# Fitting an antibody to a charged patch on an ArsR-type protein

Charged side chains are comfortable in water, and a binder that covers them has to compensate for the water it displaces. This site, on an HTH arsR-type domain-containing protein from Eubacteriales, poses that problem with a mix of acidic, basic and hydrophobic residues. The binder is an antibody Fv. All structures and binding outcomes here come from computation, and none has been measured.

Target: MLEAETTDSLSKLFKVLGDPTRIKILWALNVHDLCVLDICEVLGMTKSAVSHQLGTLKEAKLVKARREGKEVYYSLDDEHVKEIFETGIVHVSHRCKADF

Starting design: VH: QITLKESGPTLVKPTQTLTLTCTFSGFSLDDSGRSLSWIRQPPGKALEWLASILVGDLKLYNPSLKSRLTVTKDTSKNQVVLTMTNMDPVDTATYYCARVELGSFAYWGQGTLVTVSS VL: DIQMTQSPSSLSTSVGDRVTITCRASQDIDDDLAWYQQKPGKAPKLLIYDATSLQSGVASRFSGSGSGTDFTFTISSLQPEDVATYFCQQHYKGLRTFGQGTKLEIK

In silico complex, binder last:
């Protein structure tokens, strides 16, 4: 039986991951660390929308920020986040191949 | 100290492919938040953004010209290369490379005039 | 495609005068707008970013205002070295378009 606190945390994590826009942001950050404006350019989003989504991802411990001069850069929070995302991609791809 | 310089042919015949190189110093395209763009200006006319190359080899193209444009980088040489196919006299312009900072073009090369004529 | 329309296309005024140039976007672009100065034979120089923010090293007589679709660029007291073409540029959602420019001359 999972502890109640762990069940709640894991449920919140998957709710945050269950958004197509946040998945696209995480994919872009899986390629490289990016500032808000780079994310806007890559995904065709507004600064306010990207900043809002990054706030949600940061609260969920999926991304982290660092400041260099006037710019703030985002990255995946740690290797576990990267592994969760990459494993999810592999699983979806295996489903397609398994149906072959 | 950030510098950018465009180089390439100054005369191109119609239908030929233009290749321009931007050589830069004072920053790296391997670091996040650093992007280079190509912009052109026909004589006496407005500037037109062509393409951007971002970190992680991410690229963005002007939709009206996308089929004619390729941008690549050579990190070891601090160079970004623009290729534009099927040149036409209407493509005669000064071509600039520029670095984005805080969403705007904060640093520009001196530009290179490319004339397309037979 | 976001069209940027500047007004006026040219302007002639005197040293010390207040200069106002406007830029209108064909749709709401928030504050994703920059203003540039370009002198003949030279590359553009960034003056204002994010509609209102003064670029480092730019004289304080230059300013910008507006958001959404209507933007204004102002020179509070025109100087002889300000003779140039001025133009706006939007970067809403990463795609960039430029205004046609405003040629500024001194009487």

Numbering is sequential along each chain, with no antibody scheme applied. Initially, heavy loops CDR-H1 and CDR-H2 lie around target Val31, Leu34, Asp38 and Glu41. Light Arg96 also reaches Glu41, while light-chain aspartates pair with target Lys47. Each round makes one mutation in the working design, the best so far, and only improvements carry forward.

## Round 1: What does light Arg96Thr do?

Prediction: The variant is a poorer predicted binder. Arginine at this CDR-L3 position forms a salt bridge with target Glu41, which a short, neutral threonine cannot do. That is a plausible cause, but the variant cannot be placed reliably on the target, so its contacts are unknown.

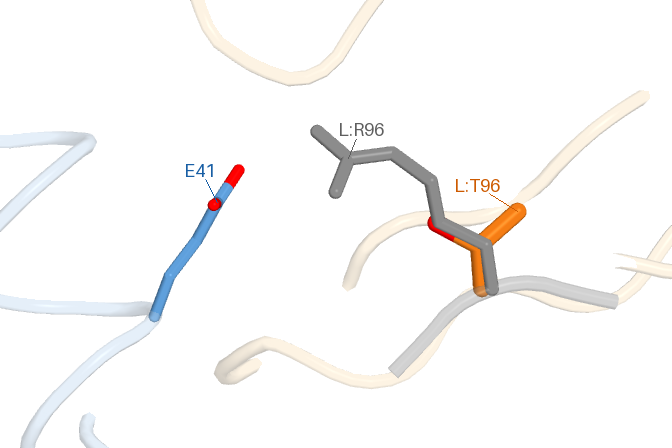
Light Arg96Thr, overlaid on the earlier design's pose near target Glu41, with the old side chain gray, the new one orange and the target blue. Throughout, dashed lines are the polar contacts of just the one model drawn; the description keeps to bonds found in a majority of the models.

## Round 2: How does light Lys93His fare?

Prediction: It is predicted to be tolerated, with no gain. The CDR-L3 lysine rests against target Gly44 and Met45, whereas histidine only grazes Gly44 and Thr46. This packing seems to contribute little, and lysine stays.

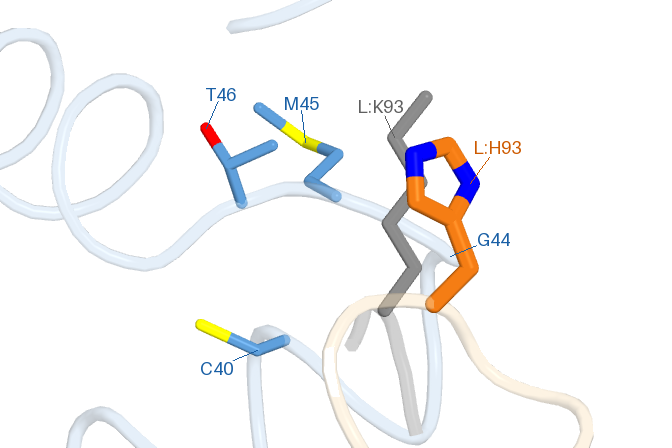
Light Lys93His beside target Gly44, Met45 and Thr46.

## Round 3: What comes of heavy Leu60Thr?

Prediction: The mutation is predicted to be advantageous and joins the working design. In CDR-H2, leucine merely lies against target Glu41. Threonine keeps that contact and adds a hydrogen bond, and heavy Ser52 now bonds to the same glutamate. Hydroxyl groups probably make better neighbors for a covered carboxylate than hydrocarbon does.

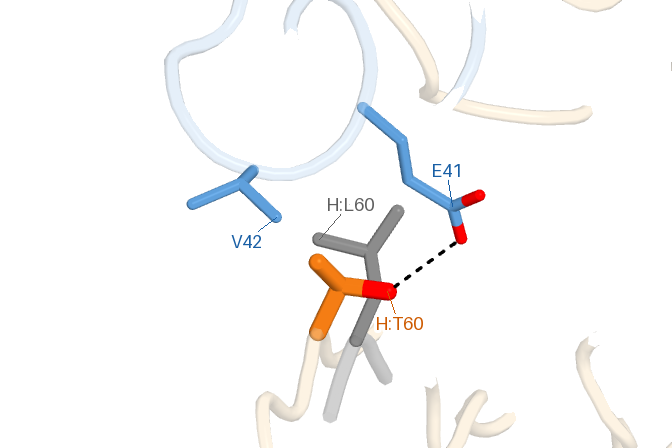
Heavy Leu60Thr with target Glu41 and Val42.

## Round 4: What is the effect of heavy Ser32Phe?

Prediction: Predicted binding is about the same, so serine stays. This CDR-H1 residue touches target Leu34 and Tyr73 and hydrogen-bonds to Asp38 and the Cys35 backbone. Phenylalanine gives up those bonds while spreading onto target Asp33 and Cys35, and heavy Leu58 leaves target Trp27. The added packing may offset the losses.

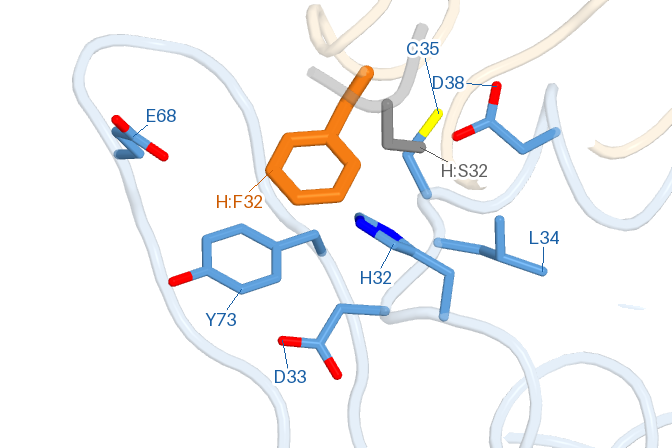
Heavy Ser32Phe among target Asp33, Leu34, Cys35, Asp38 and Tyr73.

## Round 5: What happens with heavy Leu54Lys?

Prediction: It is predicted to be damaging. The CDR-H2 leucine sits against target Asp38 and Glu41, and lysine adds salt bridges to both. Heavy Leu102 also gains contact with target Lys70 and Glu71. However, heavy Ser32 and Gly33 lose their hydrogen bonds to target Asp38, and the serine's bond to target Cys35 goes too. The charge pairing may not repay this disturbance and the cost of taking lysine out of water.

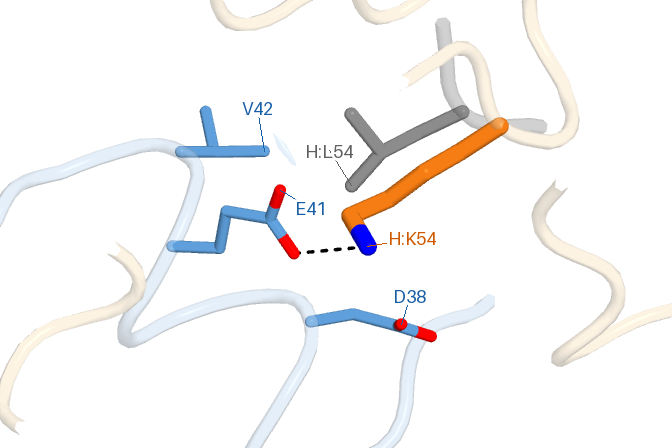
Heavy Leu54Lys with target Asp38, Glu41 and Val42.

## Round 6: How does light Arg96Tyr compare?

Prediction: This is a poorer predicted binder. Tyrosine touches and hydrogen-bonds to target Glu41, but the salt bridge is gone, and several contacts shift elsewhere. With threonine also falling short, the position appears to need arginine's positive charge.

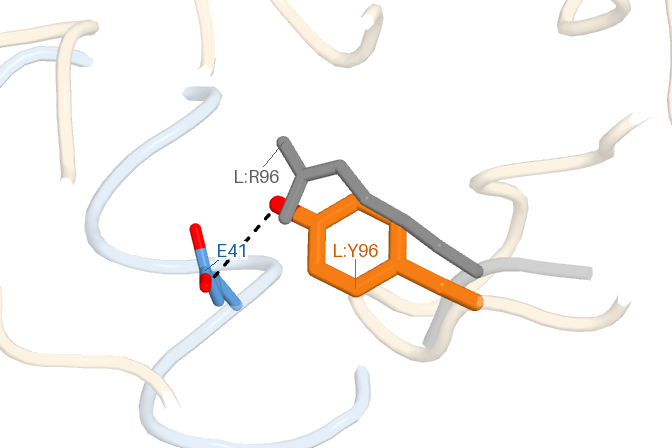
Light Arg96Tyr next to target Glu41.

## Round 7: What does light Tyr92Ser do?

Prediction: The result is a better predicted binder, and serine carries forward. Tyrosine in CDR-L3 leans on target Thr46, which serine hardly reaches, and heavy Leu58 loses contact with target Trp27. The contacts do not explain the improvement.

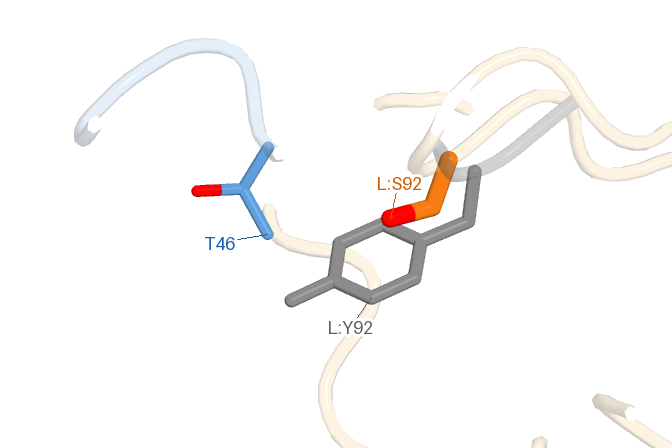
Light Tyr92Ser beside target Thr46.

## Round 8: What follows from heavy Thr60Leu?

Prediction: This reversal is predicted to be severely damaging. Leucine still touches target Glu41, but the hydrogen bonds from heavy Thr60 and Ser52 vanish. This mirrors round 3 and supports the idea that the glutamate wants polar neighbors here.

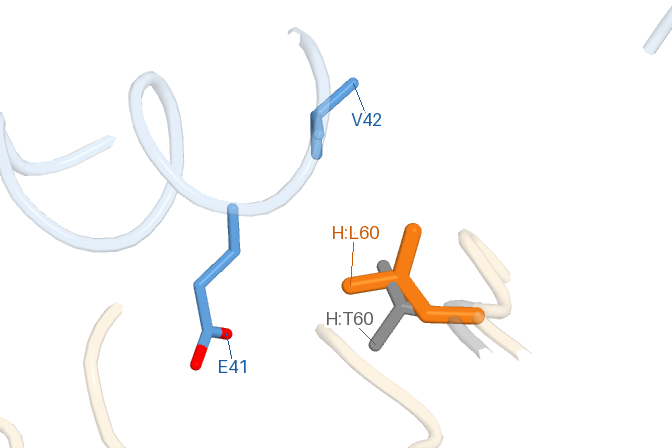
Heavy Thr60Leu with target Glu41 and Val42.

## Round 9: How does heavy Asp30Gly fare?

Prediction: It is predicted to be tolerated, without benefit. Aspartate and glycine alike only brush target His32, so this CDR-H1 side chain probably does little at the interface. The working design keeps aspartate.

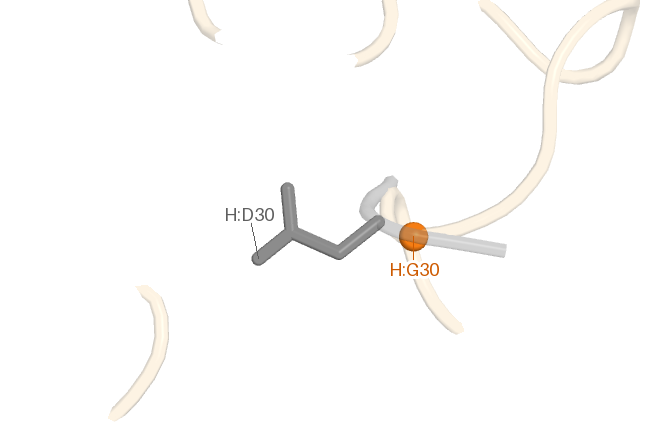
Heavy Asp30Gly, with no target residue close enough to be drawn.

## Round 10: What is the effect of heavy Leu58Phe?

Prediction: Phenylalanine is predicted to be advantageous and is kept. The CDR-H2 leucine contacts target Val31, Leu34 and Val42, and the ring extends that reach to Trp27 and Ala28. It probably covers this hydrophobic patch more fully. Elsewhere, the heavy Asp30 backbone gains a hydrogen bond to target His32, and light Asp30 forms a salt bridge with target Lys47.

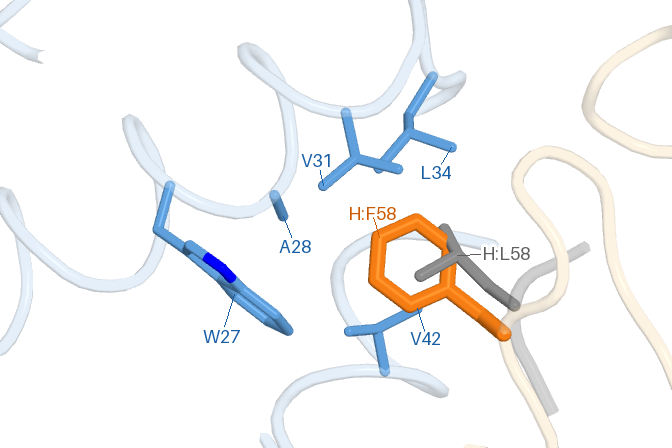
Heavy Leu58Phe among target Trp27, Ala28, Val31, Leu34 and Val42.

## Round 11: What does heavy Thr60Leu do alongside heavy Phe58?

Prediction: It again gives a poorer predicted binder, though by less than in round 8. Leucine keeps its packing, but target Glu41 loses the same hydrogen bonds. The links from heavy Ser32's backbone to target Tyr73 and from light Asp30 to target Lys47 also break. The preference for threonine thus holds as its surroundings change.

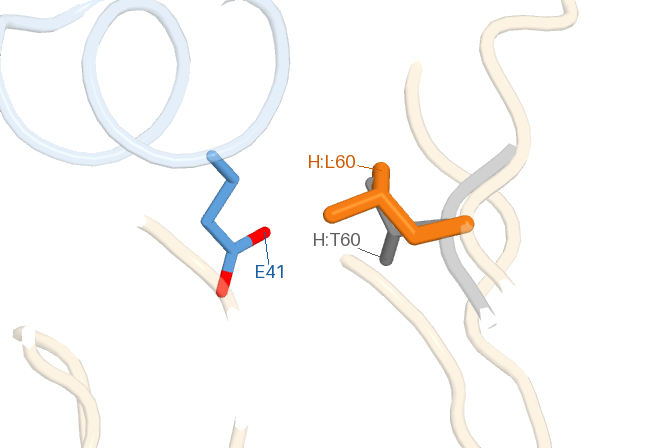
Heavy Thr60Leu beside target Glu41.

## Round 12: What comes of heavy Gly56Asp?

Prediction: The mutation is predicted to be damaging. Glycine in CDR-H2 scarcely meets target Val31 and His32, while aspartate presses against both. Heavy Leu102 gains a backbone hydrogen bond to target Glu71, and light Tyr49 loses its bond to target Lys70. An unpaired charge against valine, on an already acidic surface, may be the cost.

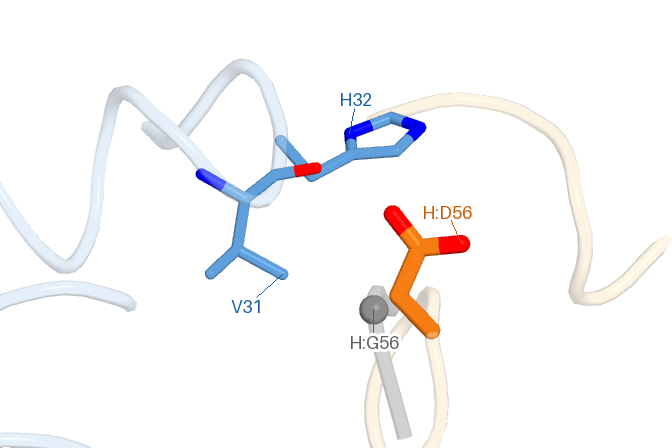
Heavy Gly56Asp with target Val31 and His32.

## Round 13: How does heavy Gly56Val compare?

Prediction: Valine is predicted to be tolerated, and glycine stays. The new side chain settles against target Val31 and His32, and heavy Leu102 again bonds to target Glu71. In exchange, heavy Ser52 loses its bond to target Glu41, and heavy Phe58 slips off target Ala28 and Leu34. Since valine fits, aspartate's problem was more likely charge than size.

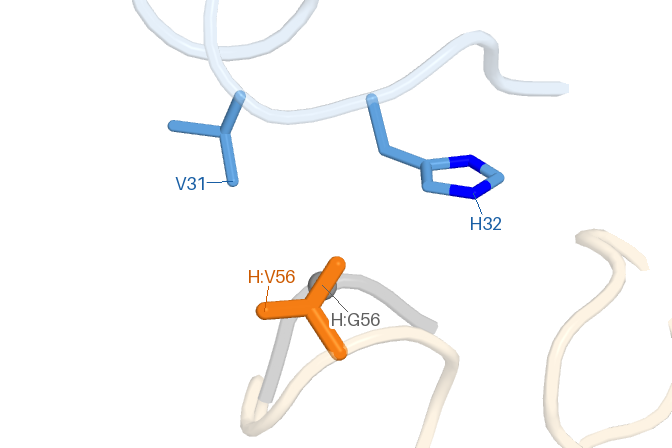
Heavy Gly56Val with target Val31 and His32.

## Round 14: What happens with heavy Leu54Arg?

Prediction: Arginine makes a poorer predicted binder. Like lysine, it keeps leucine's contacts with target Asp38 and Glu41 and adds salt bridges. Heavy Ser32 again shifts, trading contacts with target Leu34, Cys35 and Asp38 for hydrogen bonds to His32 and Asp33. Complementary charge seems insufficient to justify a long, polar side chain here.

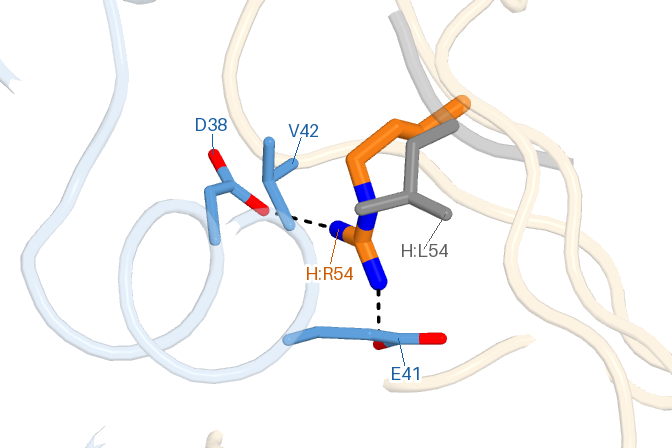
Heavy Leu54Arg with target Asp38, Glu41 and Val42.

## Round 15: What does heavy Ser52Tyr do?

Prediction: It is predicted to be severely damaging. The CDR-H2 serine hydrogen-bonds to target Glu41, whereas tyrosine lies against it and bonds to Asp38. Heavy Asp30 loses its bond to target His32, and heavy Ser32 leaves target Leu34 and Cys35 for Asp33. The ring probably crowds the site and displaces CDR-H1.

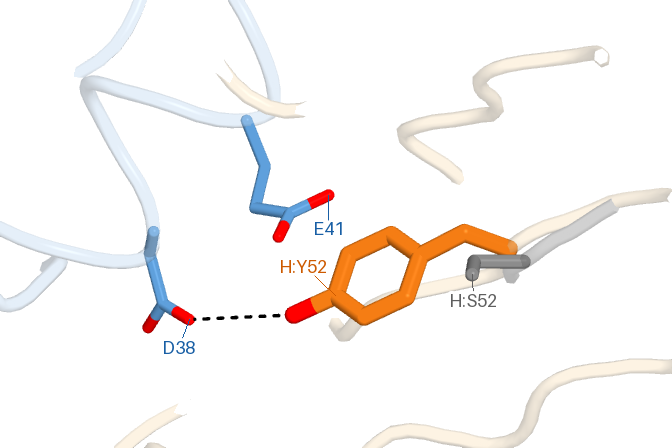
Heavy Ser52Tyr beside target Asp38 and Glu41.

## Round 16: How does heavy Leu54Asn fare?

Prediction: The variant is a poorer predicted binder. Asparagine replaces leucine's packing against target Asp38 and Glu41 with hydrogen bonds. Heavy Ser35 also bonds to that glutamate, but heavy Thr60 loses its packing there and switches to the backbone, and heavy Ser32 loses its bond to target Tyr73. All the polar replacements fall short, suggesting that leucine's nonpolar shape lets its neighbors bond well.

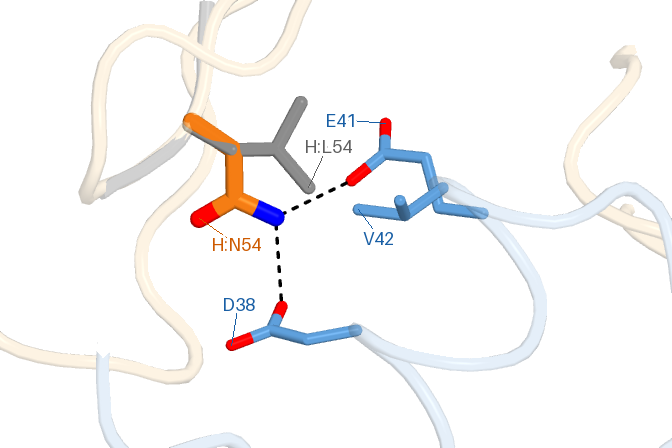
Heavy Leu54Asn with target Asp38, Glu41 and Val42.

## Round 17: What is the effect of heavy Ser32Pro?

Prediction: Predicted binding is essentially unchanged, and serine remains. Proline drops the hydrogen bonds to target Cys35 and Asp38, retains the contacts with Leu34 and Tyr73, and adds Asp33. Light Asp30 loses its salt bridge to target Lys47. As with phenylalanine, packing appears able to stand in for serine's side-chain bonds.

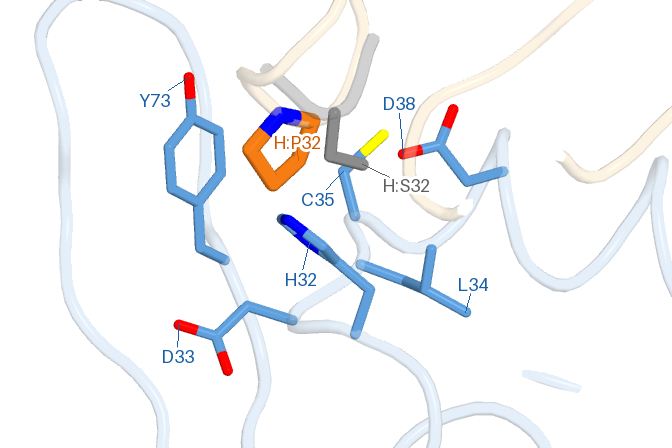
Heavy Ser32Pro among target Asp33, Leu34, Cys35, Asp38 and Tyr73.

## Round 18: What comes of heavy Ser52His?

Prediction: Histidine is predicted to be damaging. It preserves serine's hydrogen bond to target Glu41 and adds packing, yet CDR-H1 shifts as it did with tyrosine, losing contacts with target His32, Leu34 and Cys35. Bulk is the likely shared problem, and the retained bond may explain the smaller penalty.

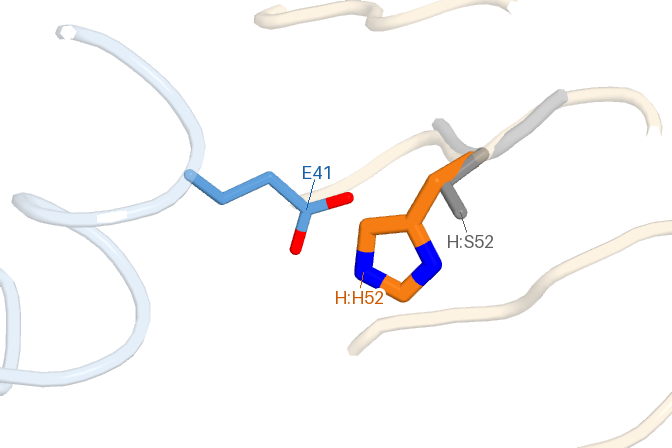
Heavy Ser52His next to target Glu41.

## The resulting design

The best design overall carries heavy Leu58Phe/Leu60Thr and light Tyr92Ser. It is a far better predicted binder than the start, and its interface is modelled with confidence.

Final design: VH: QITLKESGPTLVKPTQTLTLTCTFSGFSLDDSGRSLSWIRQPPGKALEWLASILVGDFKTYNPSLKSRLTVTKDTSKNQVVLTMTNMDPVDTATYYCARVELGSFAYWGQGTLVTVSS VL: DIQMTQSPSSLSTSVGDRVTITCRASQDIDDDLAWYQQKPGKAPKLLIYDATSLQSGVASRFSGSGSGTDFTFTISSLQPEDVATYFCQQHSKGLRTFGQGTKLEIK

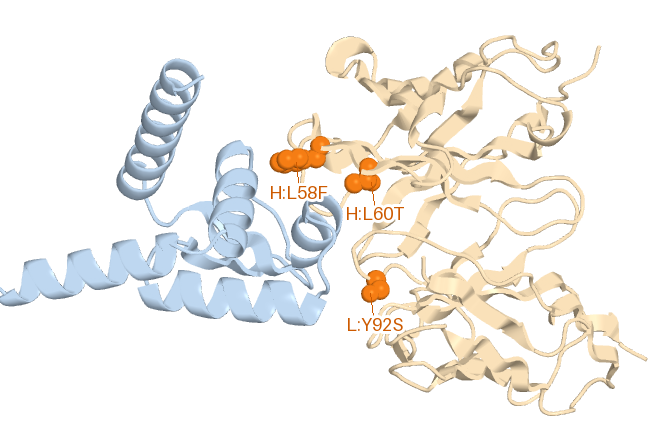
The whole final complex, with the target pale blue, the binder pale orange and the side chains that differ from the start as orange spheres.

## What this target wants from a binder

The predictions favor a specific arrangement around target Glu41: a positive charge from light Arg96, small hydroxyl side chains at heavy Ser52 and Thr60, and nonpolar packing from heavy Leu54. They also favor an aromatic ring at heavy position 58, over the target's hydrophobic patch, and serine over tyrosine at light position 92, for reasons the contacts leave open. Light Asp30, Asp31 and Asp32 pair with target Lys47 in the model, although no round tests them.

Heavy positions 30 and 32 and light position 93 accept the substitutions tried. The predictions argue against rings at heavy 52, charged or polar replacements at heavy 54, aspartate at heavy 56, leucine at heavy 60 and removing the charge at light 96. On this surface, a new salt bridge or hydrogen bond is best judged together with what it does to the neighboring contacts.